# Substitutions in a minibinder against a response regulatory domain-containing protein

The target was a response regulatory domain-containing protein from Flavobacteriaceae.

Target sequence: MKVLYLDDDTISRFLVCQAVKDKYEIDAVEKAEEAFELAKNNDYEILLIDINLNDPNIDGFGVLEKLKTFSHLKDSTYIAHTNYFGEEWKLKCIDGGFHYYNPKPFMLSEFEKLIKK

Starting binder sequence: GRRRIFYLSEEDWNKVVYTLINGLKHNPRAIDEFYPLLESIAEESENPELAEKYLRIFRAAVERIERRRR

Structure prediction before any mutation:
Amino acid sequence: MKVLYLDDDTISRFLVCQAVKDKYEIDAVEKAEEAFELAKNNDYEILLIDINLNDPNIDGFGVLEKLKTFSHLKDSTYIAHTNYFGEEWKLKCIDGGFHYYNPKPFMLSEFEKLIKK
Amino acid sequence: GRRRIFYLSEEDWNKVVYTLINGLKHNPRAIDEFYPLLESIAEESENPELAEKYLRIFRAAVERIERRRR
């Protein structure tokens, strides 16, 4: 199982990569364009996407839309991983097209509940 | 990811520990995951005195959170 993780925050990427080391293969990238290049050339079962990328041109919903245009990622699982909390944000993420909402900080046990359902 | 050999500045340590402490507010059972994670990071750190400082900060925050849950 291979994960693509997009988040502009270096500490968040560090923590997620440390938490999953020895269990899951993960490509963690800072910028949307890096995620698109990897996604174009690789299969990912899980796409973990931060909503706020601190990029005036695109947020996590825009990234989701573009990733879903890649046919080989059509059946992949898309997870919003965000510091925007609460039921309203969970509903926004689901309505926006994410399969799951996984608030920060990353917990391996919660992540595994989502991907093993 | 292995970006660096865990040469974490004091600012980096603050962000790591603060991020984990905030997570405990949303899911107190995270203690069982965050302690071993933070200890692993500390063991791989190039600055053991700084790592120990922030481990103590994390432990104090855990004690405060556990006290409030009683």

All structures and binding outcomes described here were predicted by computation, and none was measured in an experiment.

1. The first mutant changed the binder's G to K at position 1 and A to K at position 30. Computed binding went down relative to the starting design, which remained the current lead. Position 1, at the tip of the chain, had no lasting contact with the target as either residue. A30, in the binder's second helix, lay against the target's M107, and lysine kept that contact without adding another. A long, charged side chain may have suited this greasy methionine less well than alanine did, though the two substitutions could not be judged separately.

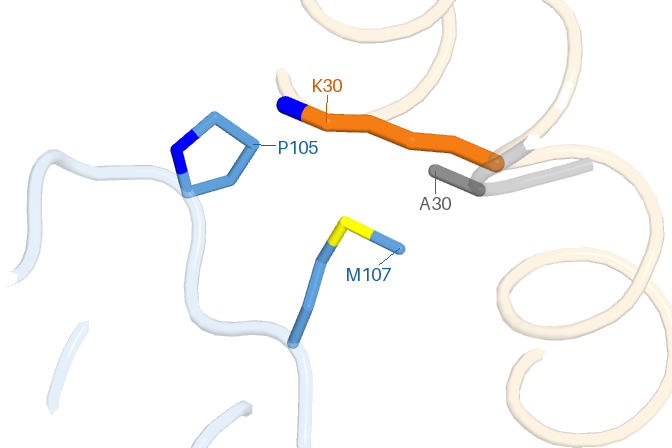
A to K at binder position 30 beside the target's P105 and M107, with the old side chain gray, the new one orange and target residues blue. In every panel, a dashed line is a polar contact in that particular model; the text goes by what most predictions agree on, which may be fewer bonds.

2. Changing E to S at position 33 and I to N at position 41 brought a large predicted loss. Both sites lay in the second helix. E33 had rested against the target's M107 and S109, hydrogen bonding to S109 and to the backbone of L108 and S109, while I41 had leaned on the target's F14 and Q18. The mutant could not be placed reliably on the target, so its new contacts were unknown. Serine was probably too short to reach glutamate's partners, and asparagine put a polar group where a hydrocarbon had met an aromatic ring.

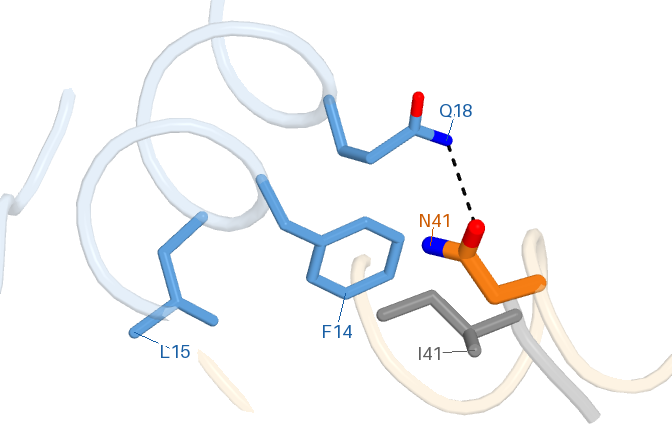
I to N at binder position 41, with the target's F14, L15 and Q18.

3. With L to I at position 8 and A to K at position 30, the mutant came out far behind in the prediction. Position 8, in the loop before the first helix, touched the target's F14 as either residue. K30 stayed against the target's M107 and this time formed a salt bridge with its E110, but the binder's E33 no longer nestled against target S109. The new charge pair may have come at the expense of the neighboring glutamate's fit, or isoleucine's branching near the backbone may have suited the loop poorly.

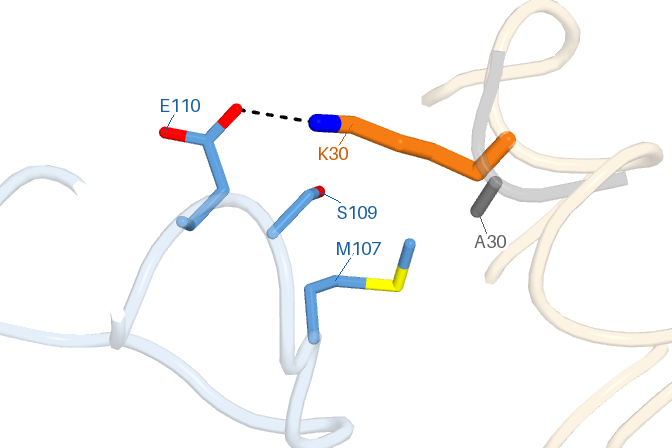
A to K at binder position 30, with the target's M107, S109 and E110.

4. The substitutions G to I at position 1 and A to Y at position 30 were predicted to impair binding. Position 1 again made no regular contact. Tyrosine reached further than alanine, touching the target's M107 and E110 and hydrogen bonding to the latter. As in the previous mutant, the binder's E33 lost its close fit against target S109, which suggested that reaching for E110 from position 30 disturbed an existing interaction.

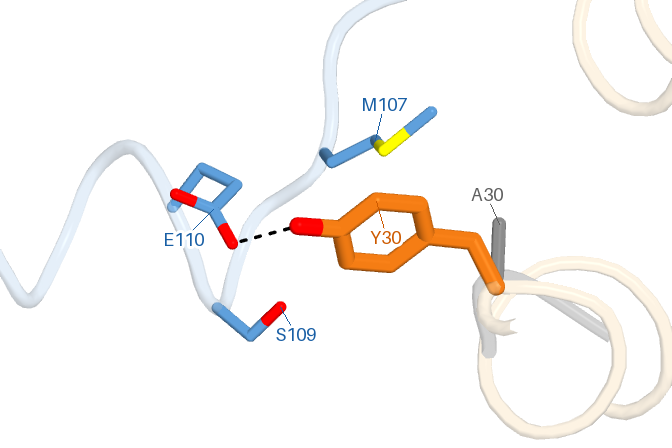
A to Y at binder position 30, with the target's M107, S109 and E110.

5. This mutant combined R to M at position 3, F to L at position 34 and L to A at position 37. Computed binding fell sharply, and no dependable binding arrangement emerged. R3, in the opening loop, had not engaged the target. In the second helix, F34 had covered the target's P105 and M107, and L37 had sat against its Q18 and A19. Shrinking both side chains plausibly removed too much nonpolar surface from the middle of the interface.

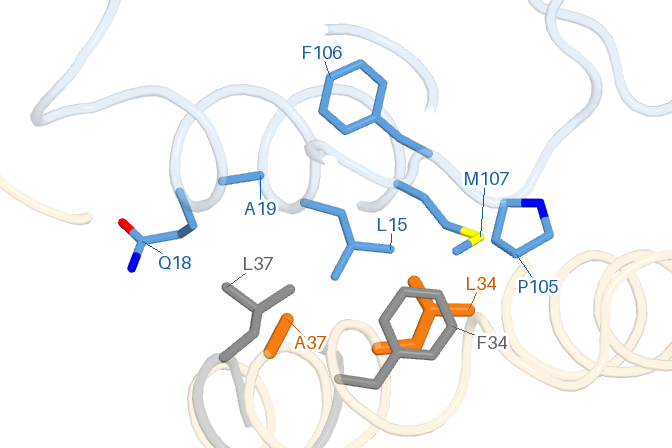
F to L at binder position 34 and L to A at position 37, with the target's L15, Q18, A19, P105, F106 and M107.

6. Replacing H with Q at position 26 and A with V at position 30 gave a predicted loss. H26, in the first helix, had lain against the target's F85, whereas glutamine only grazed its P105. Valine gave up alanine's contact with target M107 and merely brushed S109. Both positions thus traded a definite contact for a marginal one, a likely reason for the decline.

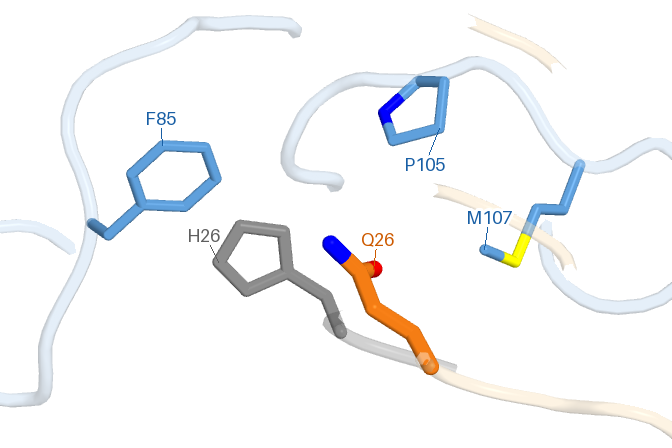
H to Q at binder position 26, with the target's F85, P105 and M107.

7. Changing R to F at position 3 and K to Q at position 15 left computed binding about level, and the current lead was kept. Position 3 stayed clear of the target. In the first helix, glutamine rested on the target's I11 just as lysine had. That contact probably relied on the side chain's carbon stem, which both residues offered, more than on a positive charge.

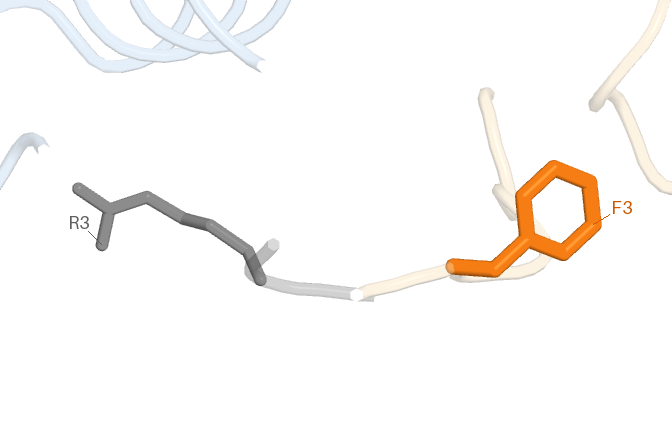
R to F at binder position 3, with the old binder laid onto the new pose and no target residue near enough to draw.

8. A mutant with R to M at position 3 and E to R at position 33 suffered a steep predicted loss. Its position on the target was too uncertain to assign contacts. Since R3 had been outside the interface, position 33 was the likelier cause. Glutamate's carboxylate could accept hydrogen bonds from the backbone NH groups of the target's L108 and S109. Arginine, a bulkier donor of opposite charge, could not fill that role.

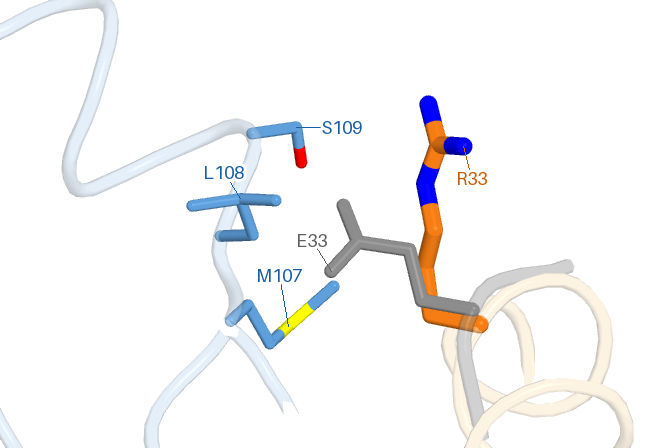
E to R at binder position 33, with the target's M107, L108 and S109.

9. Next came F to R at position 6, A to G at position 30 and E to R at position 33. Computed binding went down heavily, again without a trustworthy model of the complex. F6, in the opening loop, had touched the target's F14 and Q18, and A30 its M107. Arginine at position 33 might have been enough to explain the result, but glycine also removed a methyl group and could have loosened the helix.

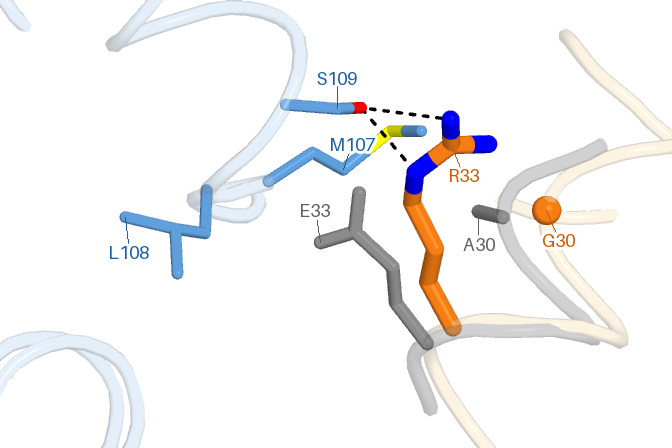
E to R at binder position 33 and A to G at position 30, with the target's M107, L108 and S109.

10. The combination of N to F at position 27, E to M at position 33 and E to D at position 44 was predicted to impair binding severely. In the loop between the first two helices, phenylalanine extended asparagine's contact with target M107 to F85 and P105 as well. D44, in the second helix, preserved the salt bridge to target K21. M33 still touched target S109 but lost the M107 contact and all of glutamate's hydrogen bonds. The added nonpolar contact apparently could not make up for that polar anchor.

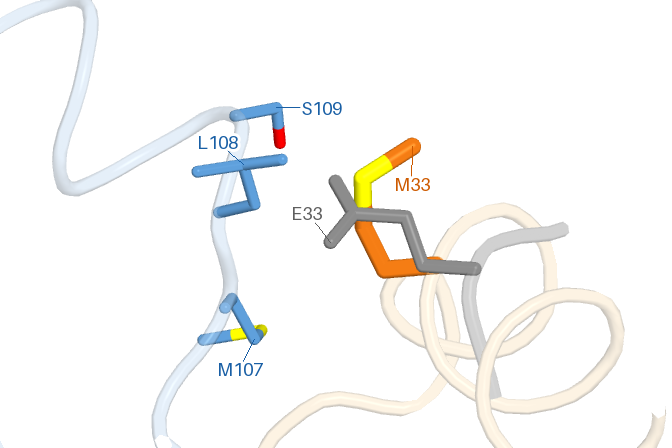
E to M at binder position 33, with the target's M107, L108 and S109.

11. With F to V at position 6 and R to Q at position 70, computed binding went up. This mutant became the current lead, and both substitutions were carried forward. Valine kept phenylalanine's contact with the target's F14 but no longer reached Q18. Position 70, at the end of the chain, had no stable contact before or after. These contacts did not explain the gain, although they suggested that a large ring at position 6 was unnecessary.

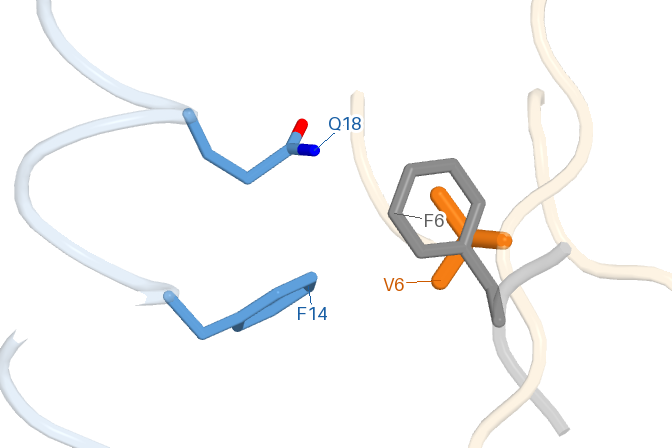
F to V at binder position 6, with the target's F14 and Q18.

12. Substituting L to M at position 8 and F to Y at position 34 put the mutant behind the new lead in the prediction. Methionine still met the target's F14. Tyrosine retained the ring contacts with target P105 and M107 and added a hydrogen bond to the backbone of P105. Meanwhile the binder's T19, in the first helix, moved from the target's L15 to its P105. The extra hydrogen bond looked favorable, so the more flexible methionine or the shift at T19 may have been responsible.

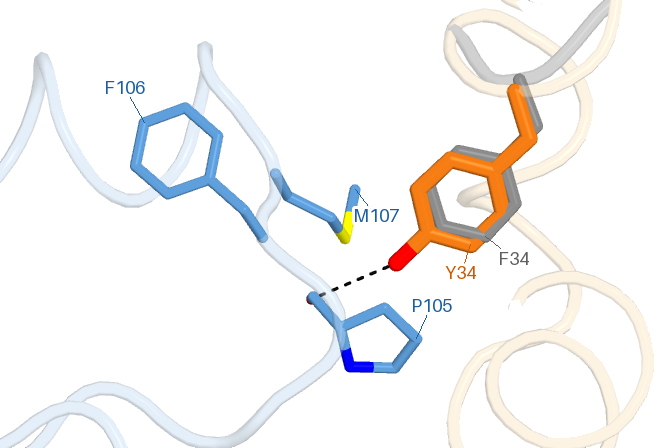
F to Y at binder position 34, with the target's P105, F106 and M107.

13. This mutant carried L to M at position 8, L to Q at position 37 and S to W at position 40. The predicted loss was large, and the binder shifted on the target. M8 lost hold of target F14, and Q37 exchanged leucine's contacts with target Q18 and A19 for a hydrogen bond to the backbone of L15. In the current lead, S40 in the second helix had hydrogen bonded to target K21, whereas tryptophan lay against F14 and Q18. The first helix also slipped: binder K15 left target I11, V16 left target F14, and T19 moved from target L15 to P105. A bulky ring beside a newly polar position 37 may have pried the binder out of place.

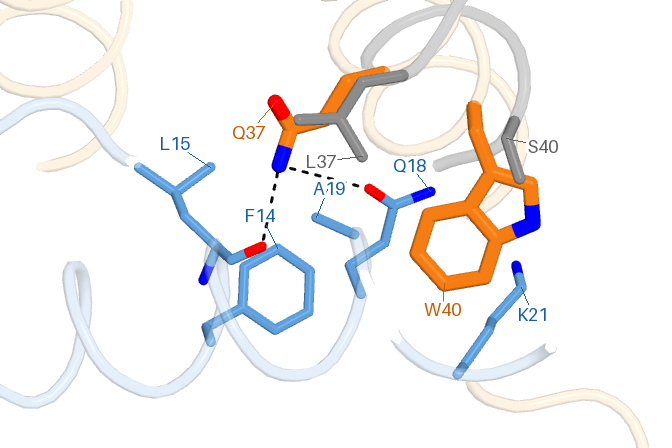
L to Q at binder position 37 and S to W at position 40, with the target's F14, L15, Q18, A19 and K21.

14. Computed binding dropped a long way with L to M at position 8, E to N at position 33 and I to V at position 41. Yet M8 still touched target F14, and V41 still touched F14 and Q18. N33 even kept glutamate's hydrogen bonds and its contact with target M107, though it fitted less closely against S109. Elsewhere, binder S40 gained a hydrogen bond to target Q18, and T19 left target L15. These modest changes did not account for the size of the loss, but they hinted that glutamate's length or charge mattered beyond its hydrogen bonds.

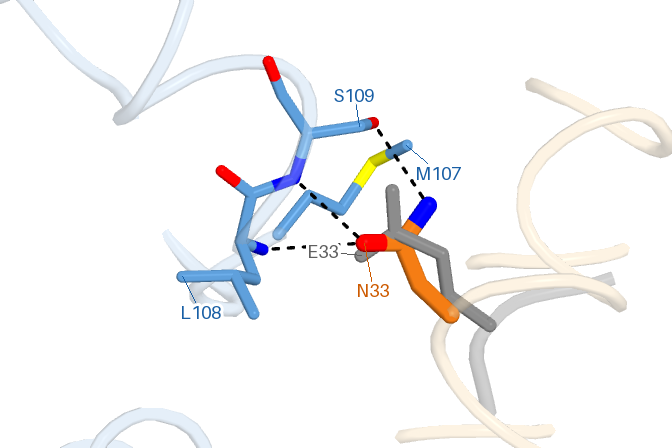
E to N at binder position 33, with the target's M107, L108 and S109.

15. The substitutions H to R at position 26, F to Y at position 34 and E to L at position 44 produced a predicted gain. All three were carried into a new current lead. H26 had made no consistent contact in the previous lead, whereas arginine lay along the target's F85 and hydrogen bonded to the backbone of K104. Y34 kept the contacts with target P105 and M107 and hydrogen bonded to the backbone of P105 and F106. L44 gave up the salt bridge to target K21, only skimming it and Q18. Binder D12 also picked up target I11, and T19 picked up P105. The new bonds to the target's loop backbone were a plausible source of the gain, but no substitution could be credited alone, especially as Y34 had also appeared in a predicted loss.

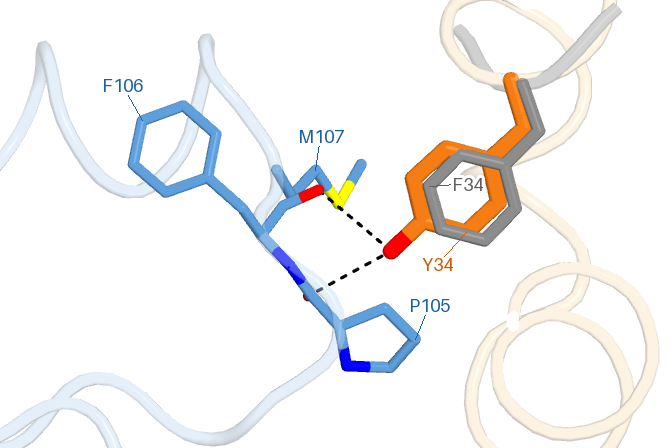
F to Y at binder position 34, with the target's P105, F106 and M107.

16. Changing Y to L at position 35, A to G at position 61 and R to E at position 68 made little difference to computed binding, and none was retained. Position 35 in the second helix and positions 61 and 68 in the third had no sustained target contact in either form. Binder D12 lost touch with target I11, and S40 lost its hydrogen bond to target K21, suggesting that neither interaction was essential.

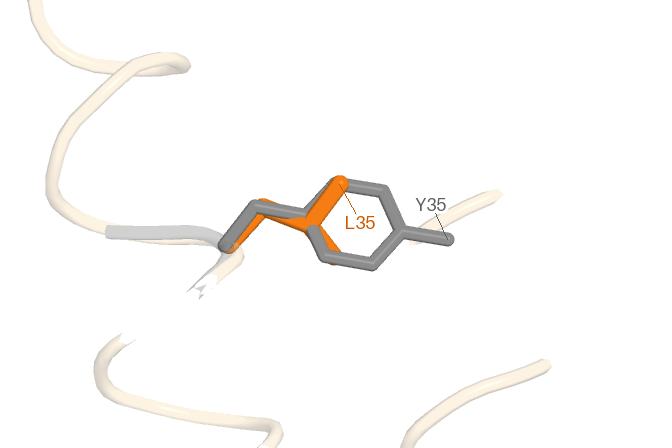
Y to L at binder position 35, with no target residue near enough to draw.

The best design overall was mutant 15, which came out ahead of the start in the prediction and had a confidently modelled interface. It carried F to V at position 6, H to R at 26, F to Y at 34, E to L at 44 and R to Q at 70.

Final binder sequence: GRRRIVYLSEEDWNKVVYTLINGLKRNPRAIDEYYPLLESIAELSENPELAEKYLRIFRAAVERIERRRQ

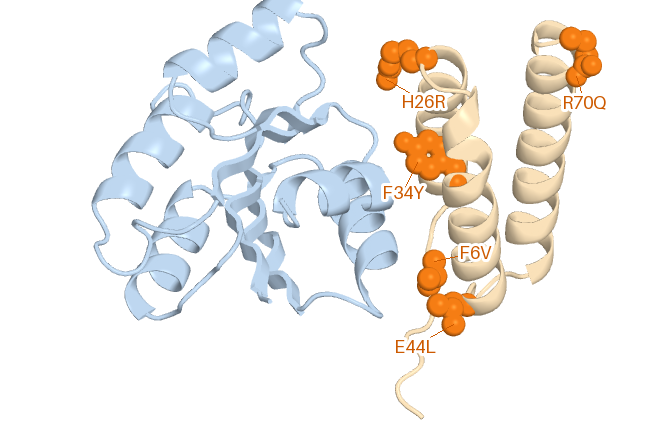
The whole final complex, with the target pale blue, the binder pale orange and the side chains that differ from the start shown as orange spheres.

The predictions favored a binder that gripped two parts of this target. At the target's stretch from K104 to S109, they favored glutamate at binder position 33, accepting hydrogen bonds from the backbone. Every mutant that replaced it fell far behind, although each carried other substitutions too. Beside it, they favored a small alanine at position 30 and an aromatic ring at 34 over target P105 and M107. The best combination paired tyrosine at 34 with arginine at 26, both able to donate hydrogen bonds to the target's backbone.

Along the target's helix from I11 to A19, the predictions favored mostly nonpolar side chains: binder V6, L8, V16 and I41 around target F14, L20 against L15, and L37 against Q18 and A19. Binder position 15 accepted lysine or glutamine, and the salt bridge from position 44 appeared dispensable. The changes to avoid, judging from mutants with several substitutions each, were replacing E33 or L8, enlarging position 30 to reach target E110, shrinking positions 34, 37 or 41, making 37 or 41 polar, and putting a bulky ring at 40.